User: The target is a DUF1934 domain-containing protein with this sequence: MQKNATVQIKGTQKYPEGQEDQQELLTFGKFYERNGVFYVVYKEEGKNTTDLGEVTTFITIKAGAVILNRKGAVDLTQEFRKGILNNSIYTTCYGKLWLSVLPHKVESDLTVHGGRISLEYDLFVDDKLVSHNGLSVNVKEDIP

The starting design is a 67-residue minibinder: MRRRELPALRIHRLKPDADGRRVLDRFELRDPDGEWRRFSASGEDAPRPTEADAVRALVLLLFYSMF

The two are predicted to dock like this:
Amino acid sequence: MQKNATVQIKGTQKYPEGQEDQQELLTFGKFYERNGVFYVVYKEEGKNTTDLGEVTTFITIKAGAVILNRKGAVDLTQEFRKGILNNSIYTTCYGKLWLSVLPHKVESDLTVHGGRISLEYDLFVDDKLVSHNGLSVNVKEDIP
Amino acid sequence: MRRRELPALRIHRLKPDADGRRVLDRFELRDPDGEWRRFSASGEDAPRPTEADAVRALVLLLFYSMF
């Protein structure tokens, strides 16, 4: 059963020259569990990311892996598994980006009521390291 | 749903290069002090980005596009 949930996403980026960025996003979506696998689903309104239309984000959380899918105005499938370099192609109306991630941390602490997902990974574009990233996703079941 | 934070990147133009790679053509970056700096890949009407600024812009684009 899909439950309404509040999804808070905090991102950090550290660049080779030492500069850092931080972002915080708050959105609302659905959260559910099936056979030990958790799913977070949310839809973005089309004003801040692409101006092109709606994007639906699916996050699948398994033991030892997080899979990010984005569908709609863009197309991406990106798997995060500790120590495993994973390649993806991110397709937008502006073209394709050839991405790789090498995660150093893929952790989750979830129940059917929500919890936290934490990633730390190196990001590569065209086989060049561009940043060291952190991602924290907090999910909280909405209780009417 | 409205987001609480303003992006640190504004993209005015993207274009593919001859190799099909994405190129940030016109964009702005927000510095830690909150000031926006404008860039142009050609250097017309705004300075060319440094390599560090171009990488930062790309990484921010990817974050907002991935999450």

How does it sit on the target?

Model: All structures and binding outcomes here are computed, not measured. The binder lays its helix across the target's strands. Binder Leu58, Leu62, Phe63, Met66 and the terminal Phe67 meet largely hydrophobic surface, while Arg56 forms a salt bridge with target Asp21. The binder's strands reach the target loop around Tyr94.

User: Take that as the reference, replacing it whenever a step improves on it. Does mutating binder Leu60 to Glu help, hurt or make no difference?

Model: It is predicted to hurt badly. Leu60, on the helix, rests against target Asp21, and the variant cannot be placed reliably on the target. Repulsion between two neighboring carboxylates is a plausible cause.

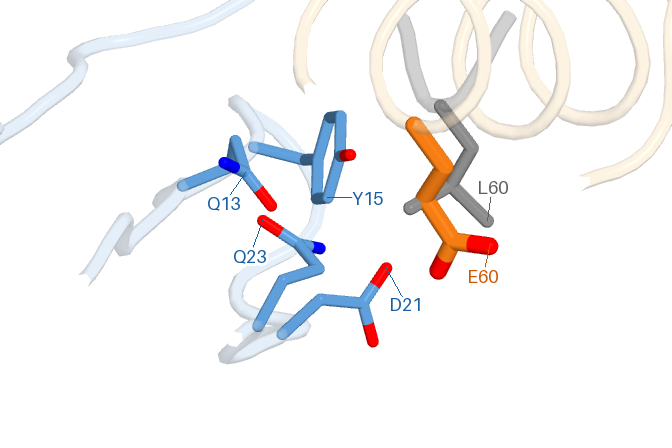
Leu60 to Glu, with the old side chain gray, the new one orange, and target Gln13, Tyr15, Asp21 and Gln23 blue. Only one of the repeated predictions is pictured each time, with dashes for its possible hydrogen bonds; the discussion ignores those that don't recur across predictions.

User: Would Val59 to Ala be a gain or a loss?

Model: A predicted gain, and it becomes the reference. From the helix, valine touches target Gln13, Tyr15, Val130 and Ser131. Alanine keeps only Tyr15, but binder Leu62 now reaches target Leu123. The smaller side chain may let the helix settle better.

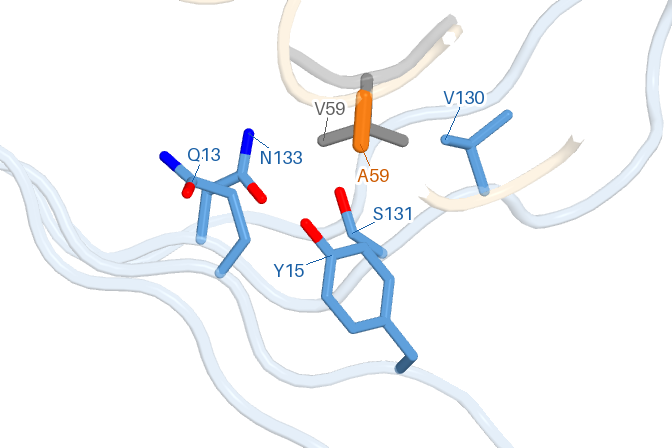
Val59 to Ala, with target Gln13, Tyr15, Val130 and Ser131.

User: Does Arg56 to Ile enhance binding?

Model: No, predicted binding falls sharply. This helix arginine lies against target Tyr15 and pairs with Asp21. The variant has no trustworthy pose, probably in part because isoleucine cannot form that salt bridge.

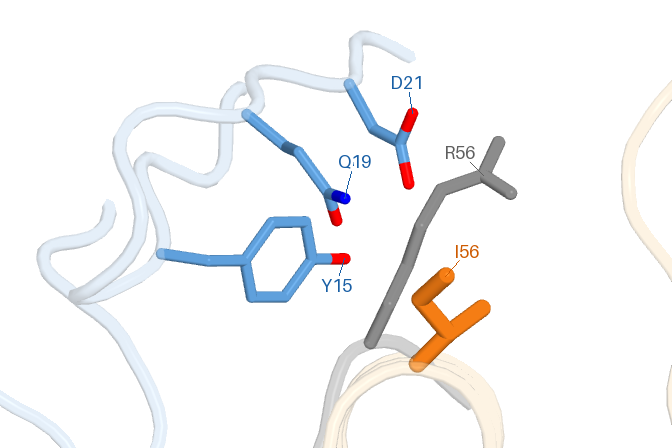
Arg56 to Ile, with target Tyr15, Gln19 and Asp21.

User: What happens when the binder carries Leu61 to Phe?

Model: Binding is expected to improve, so the mutation stays. This helix position trades contact with target Thr50 for a graze of Leu97, which hardly explains the gain. Elsewhere, binder Arg21 gives up its salt bridge to target Asp126 and hydrogen-bonds to the Lys128 backbone, so the effect may be indirect.

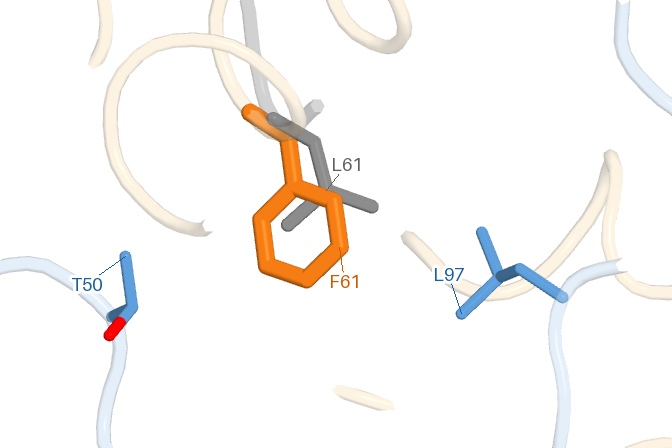
Leu61 to Phe, with target Thr50 and Leu97.

User: Rate Arg4 to Val, Leu62 to Ile and Met66 to Phe together: helpful, harmful or neutral?

Model: Very harmful, by prediction. Loop position 4 swaps a salt bridge with target Glu44 for contact with Leu25. On the helix, Ile62 retains target Leu99 and Leu123, while Phe66 keeps target Leu68 and Leu76 but exchanges Tyr90 for Leu99. A rigid ring might fit less easily than methionine, but no single mutation can be blamed.

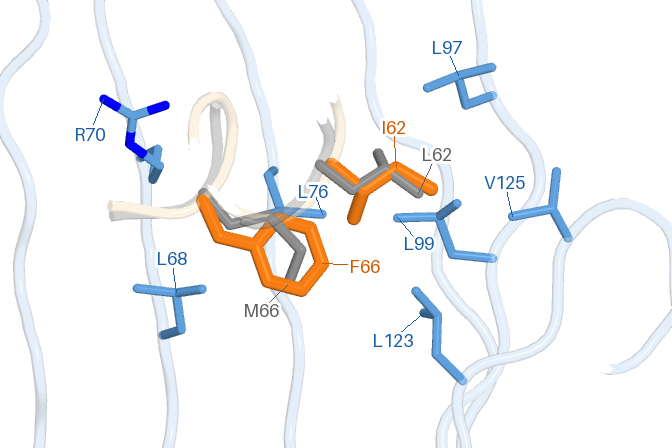
Met66 to Phe and Leu62 to Ile, with target Leu68, Leu76, Leu99 and Leu123.

User: Is Leu58 to Met a gain or a loss?

Model: Neither, as modelled, so the reference stands. This helix side chain shifts from target Val125 to Leu97, apparently an even exchange of hydrophobic partners.

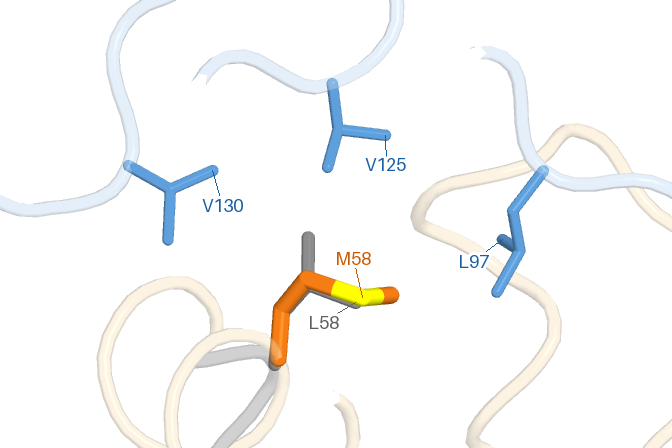
Leu58 to Met, with target Leu97, Val125 and Val130.

User: Does Arg22 to Leu strengthen binding?

Model: Yes, predicted binding improves, making this the reference. Going into this step, Arg22 on the second strand has no consistent partner. Leucine nestles against target Thr92, Tyr94, Gly95, Lys96 and Leu97, and forms a backbone hydrogen bond with Lys96. A compact nonpolar side chain probably suits this surface and helps the backbones pair.

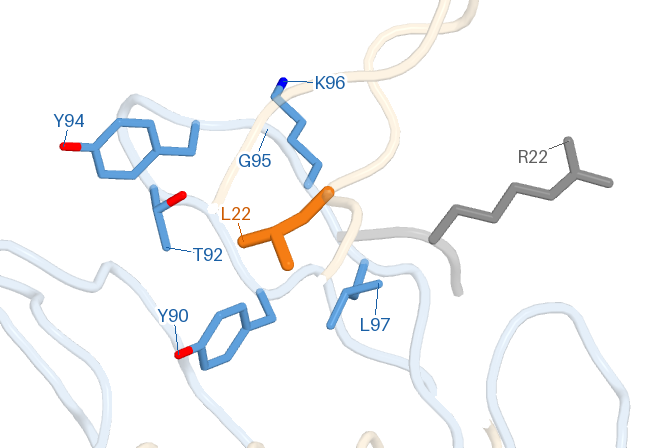
Arg22 to Leu, with the old binder overlaid on the new pose near target Thr92, Tyr94, Lys96 and Leu97.

User: What happens with Leu14 to Phe, Leu58 to Trp and Phe67 to Ile in one step?

Model: Computed binding deteriorates greatly. On the first strand, Phe14 keeps target Leu52 and Tyr94 and adds Thr50. Binder position 58 moves from target Val125 to Leu97. At the binder's end, Ile67 touches target Ile9 and Leu25 instead of Leu68 and Leu135, and its backbone loses a hydrogen bond to target Tyr42. Either that loss or tryptophan's bulk could be costly, but the effects are not separated.

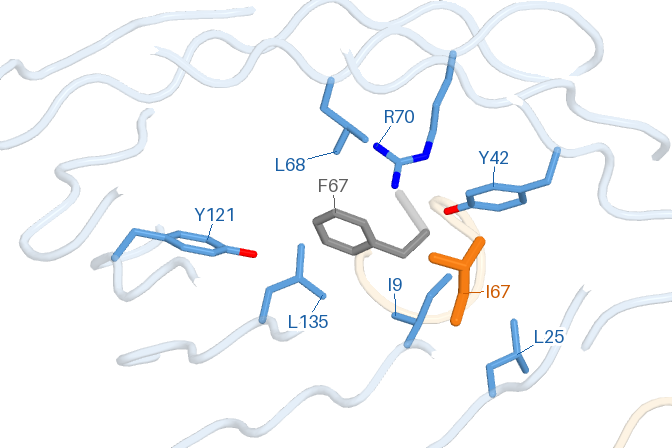
Phe67 to Ile, with target Ile9, Leu25, Tyr42, Leu68 and Leu135.

User: How does Lys15 to Arg rate?

Model: Neutral in the prediction, and it is not kept. Both residues are positive and only brush target Tyr94 from the first strand, so the swap seems to offer little.

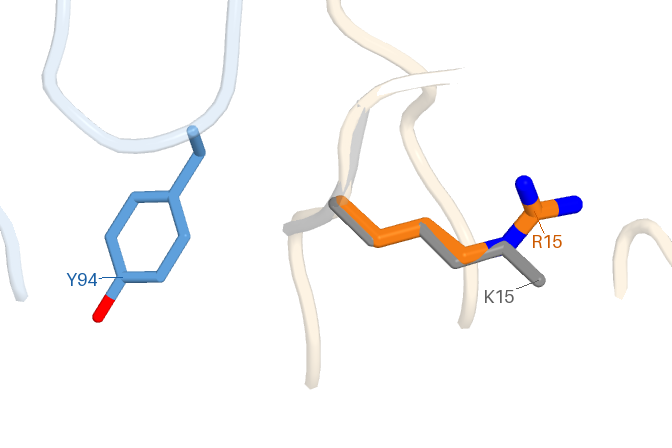
Lys15 to Arg, with target Tyr94.

User: Would Ser65 to Val be a gain or a loss?

Model: Neither is predicted, so serine stays. Near the helix's end, valine gives up the side-chain hydrogen bond to target Tyr90 but adds contact with Thr50, while its backbone bonds to target Arg70 and Tyr90. These changes may cancel.

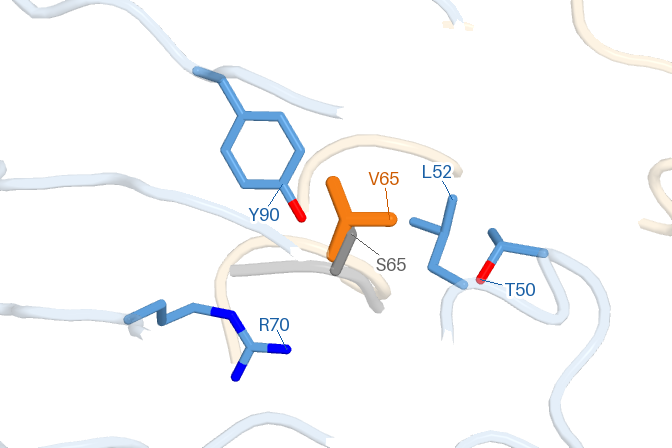
Ser65 to Val, with target Thr50, Leu52, Arg70 and Tyr90.

User: Does combining Arg10 to Trp, Ala52 to Thr and Ser65 to Asp enhance binding?

Model: No, modelled binding is about the same, and the reference holds. On the first strand, Trp10 rests on target Asn48 and Thr49, where arginine only skims Thr49. On the helix, Thr52 makes fuller contact with target Glu17, and Asp65 preserves serine's hydrogen bonds to target Arg70 and Tyr90. Extra contact brings no evident net benefit.

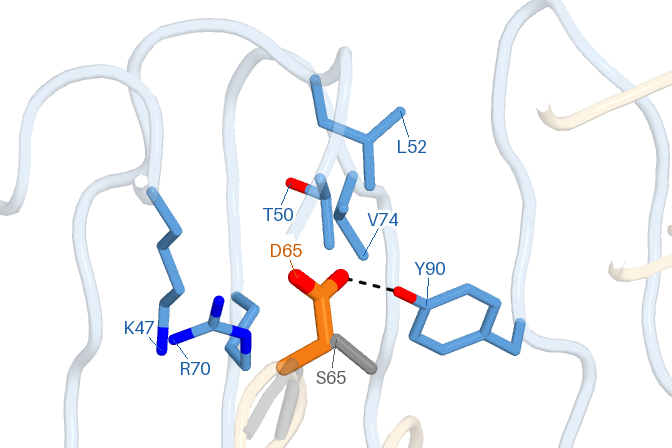
Ser65 to Asp, with target Thr50, Leu52, Arg70 and Tyr90.

User: What happens to binding with Gly20 to Tyr?

Model: It is predicted to deteriorate severely. Gly20, on the second strand, makes a backbone hydrogen bond with target Lys96, and the variant yields no dependable pose. The pairing may need the close approach or backbone angles that glycine allows.

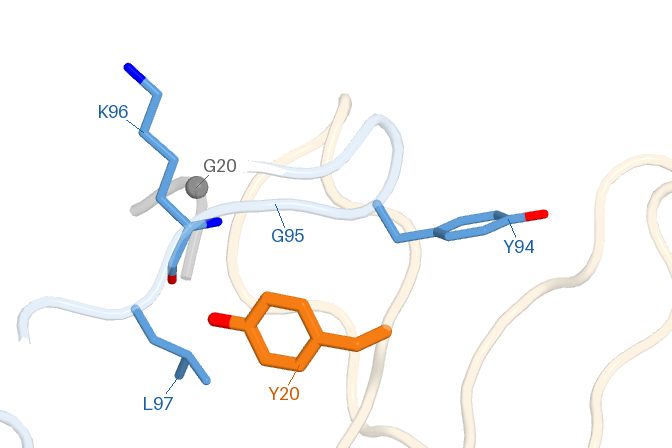
Gly20 to Tyr, with the variant overlaid on the earlier pose near target Tyr94, Gly95, Lys96 and Leu97.

User: Does Arg2 to Lys help, hurt or do neither?

Model: Neither, by prediction, so arginine remains. In the binder's opening loop, it touches target Lys43 and Glu44 and hydrogen-bonds to the Lys43 backbone. Lysine instead forms a salt bridge with target Glu44, seemingly a fair substitute.

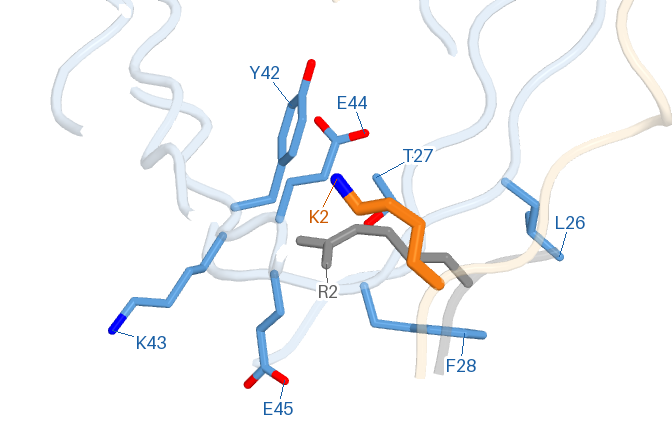
Arg2 to Lys, with target Thr27, Lys43 and Glu44.

User: Is Pro7 to Ala a gain or a loss?

Model: Neither one, as computed, and it is left out. The loop proline rests on target Thr49, whereas alanine only grazes Thr49 and Gln23. The ring's contact and rigidity both appear dispensable.

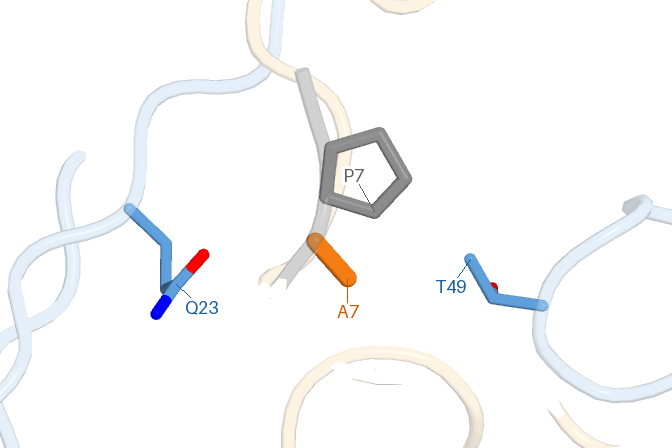
Pro7 to Ala, with target Gln23 and Thr49.

User: Does Phe61 to Ile improve binding?

Model: No, predicted binding is essentially unaltered, and Phe61 stays. In the current reference it touches target Thr50, Leu52 and Tyr90, while isoleucine keeps only Thr50. An aromatic ring therefore seems unnecessary here, despite its earlier advantage over leucine.

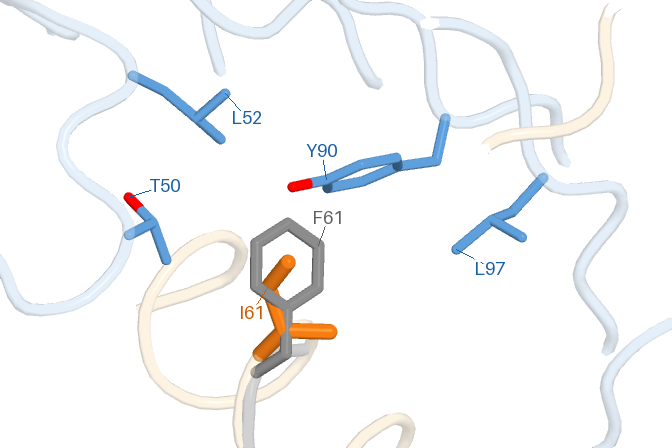
Phe61 to Ile, with target Thr50, Leu52 and Tyr90.

User: What happens when the binder carries Met66 to Ala?

Model: Binding is expected to stay level, leaving the reference unchanged. Methionine reaches from the helix to target Leu68 and Leu76, while alanine touches Tyr90 instead. Binder Phe67 also loses its hydrogen bond to target Tyr42. The contacts do not explain why these losses are tolerated.

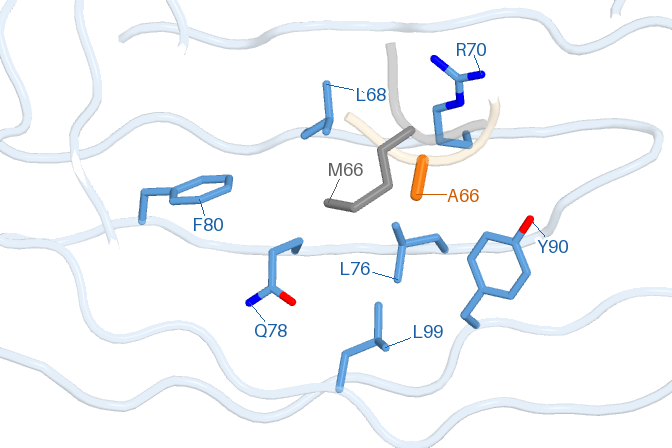
Met66 to Ala, with target Leu68, Leu76 and Tyr90.

User: Rate Arg4 to Ile, Leu6 to Asp and Ser65 to Ile together: helpful, harmful or neutral?

Model: Helpful in the prediction, and all three enter the reference. In the opening loop, Ile4 maintains arginine's contact with target Leu25, and Asp6 brushes target Gln23 where leucine has no steady partner. Binder Ile65 loses serine's side-chain hydrogen bond but adds target Thr50 and Leu52 to its Tyr90 contact, with backbone bonds to Arg70 and Tyr90. Fuller nonpolar packing may contribute, though the credit belongs to the combination.

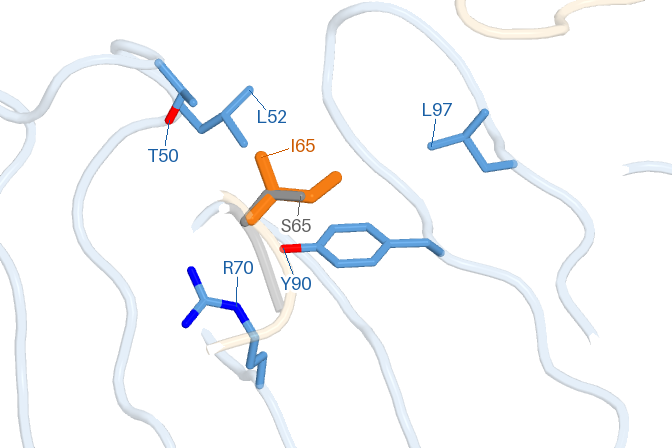
Ser65 to Ile, with target Thr50, Leu52, Arg70 and Tyr90.

User: Would Phe67 to Met be a gain or a loss?

Model: A predicted loss. Methionine keeps the terminal contacts with target Leu68, Leu135 and Tyr42 and even adds Ile9, although binder Phe63 loses target Leu25. A rigid ring may fill this hydrophobic site better than a flexible chain.

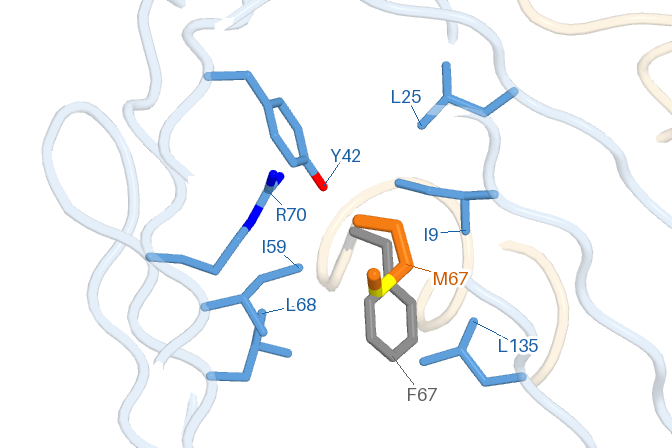
Phe67 to Met, with target Ile9, Tyr42, Leu68 and Leu135.

User: Which design ranks best overall?

Model: The one carrying Arg4 to Ile, Leu6 to Asp, Arg22 to Leu, Val59 to Ala, Leu61 to Phe and Ser65 to Ile. Its predicted binding is far better than the starting design's, and its interface is modelled with confidence.

Its sequence is: MRRIEDPALRIHRLKPDADGRLVLDRFELRDPDGEWRRFSASGEDAPRPTEADAVRALALFLFYIMF

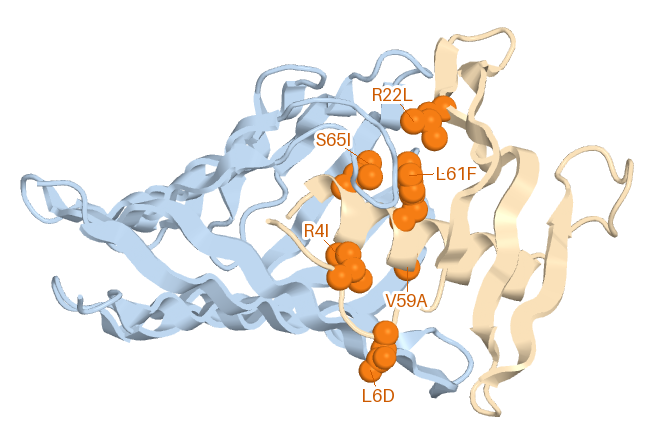
The final complex, with the target pale blue, the binder pale orange and side chains that differ from the start as orange spheres.

User: What does this target want from a binder?

Model: The predictions favor a mostly nonpolar helix face across the target's strands, with binder Leu62 on target Leu99 and Leu123, binder Phe63 near target Ile9 and Leu25, and an aromatic residue at binder position 67 against target Leu68 and Leu135. Around target Tyr15 and Asp21, they favor a binder with positive Arg56, small Ala59 and uncharged Leu60. Beside the helix, they favor binder Gly20 and Leu22 pairing with the backbone of target Lys96.

Binder positions 58, 61 and 66 have some latitude, accepting methionine, isoleucine and alanine respectively. Position 65 accommodates several side chains while its backbone bonds to target Arg70, and isoleucine there is favored only as part of a combination.

The predictions argue against a negative charge beside target Asp21, losing binder Arg56, adding bulk at Gly20, or replacing the ring of Phe67.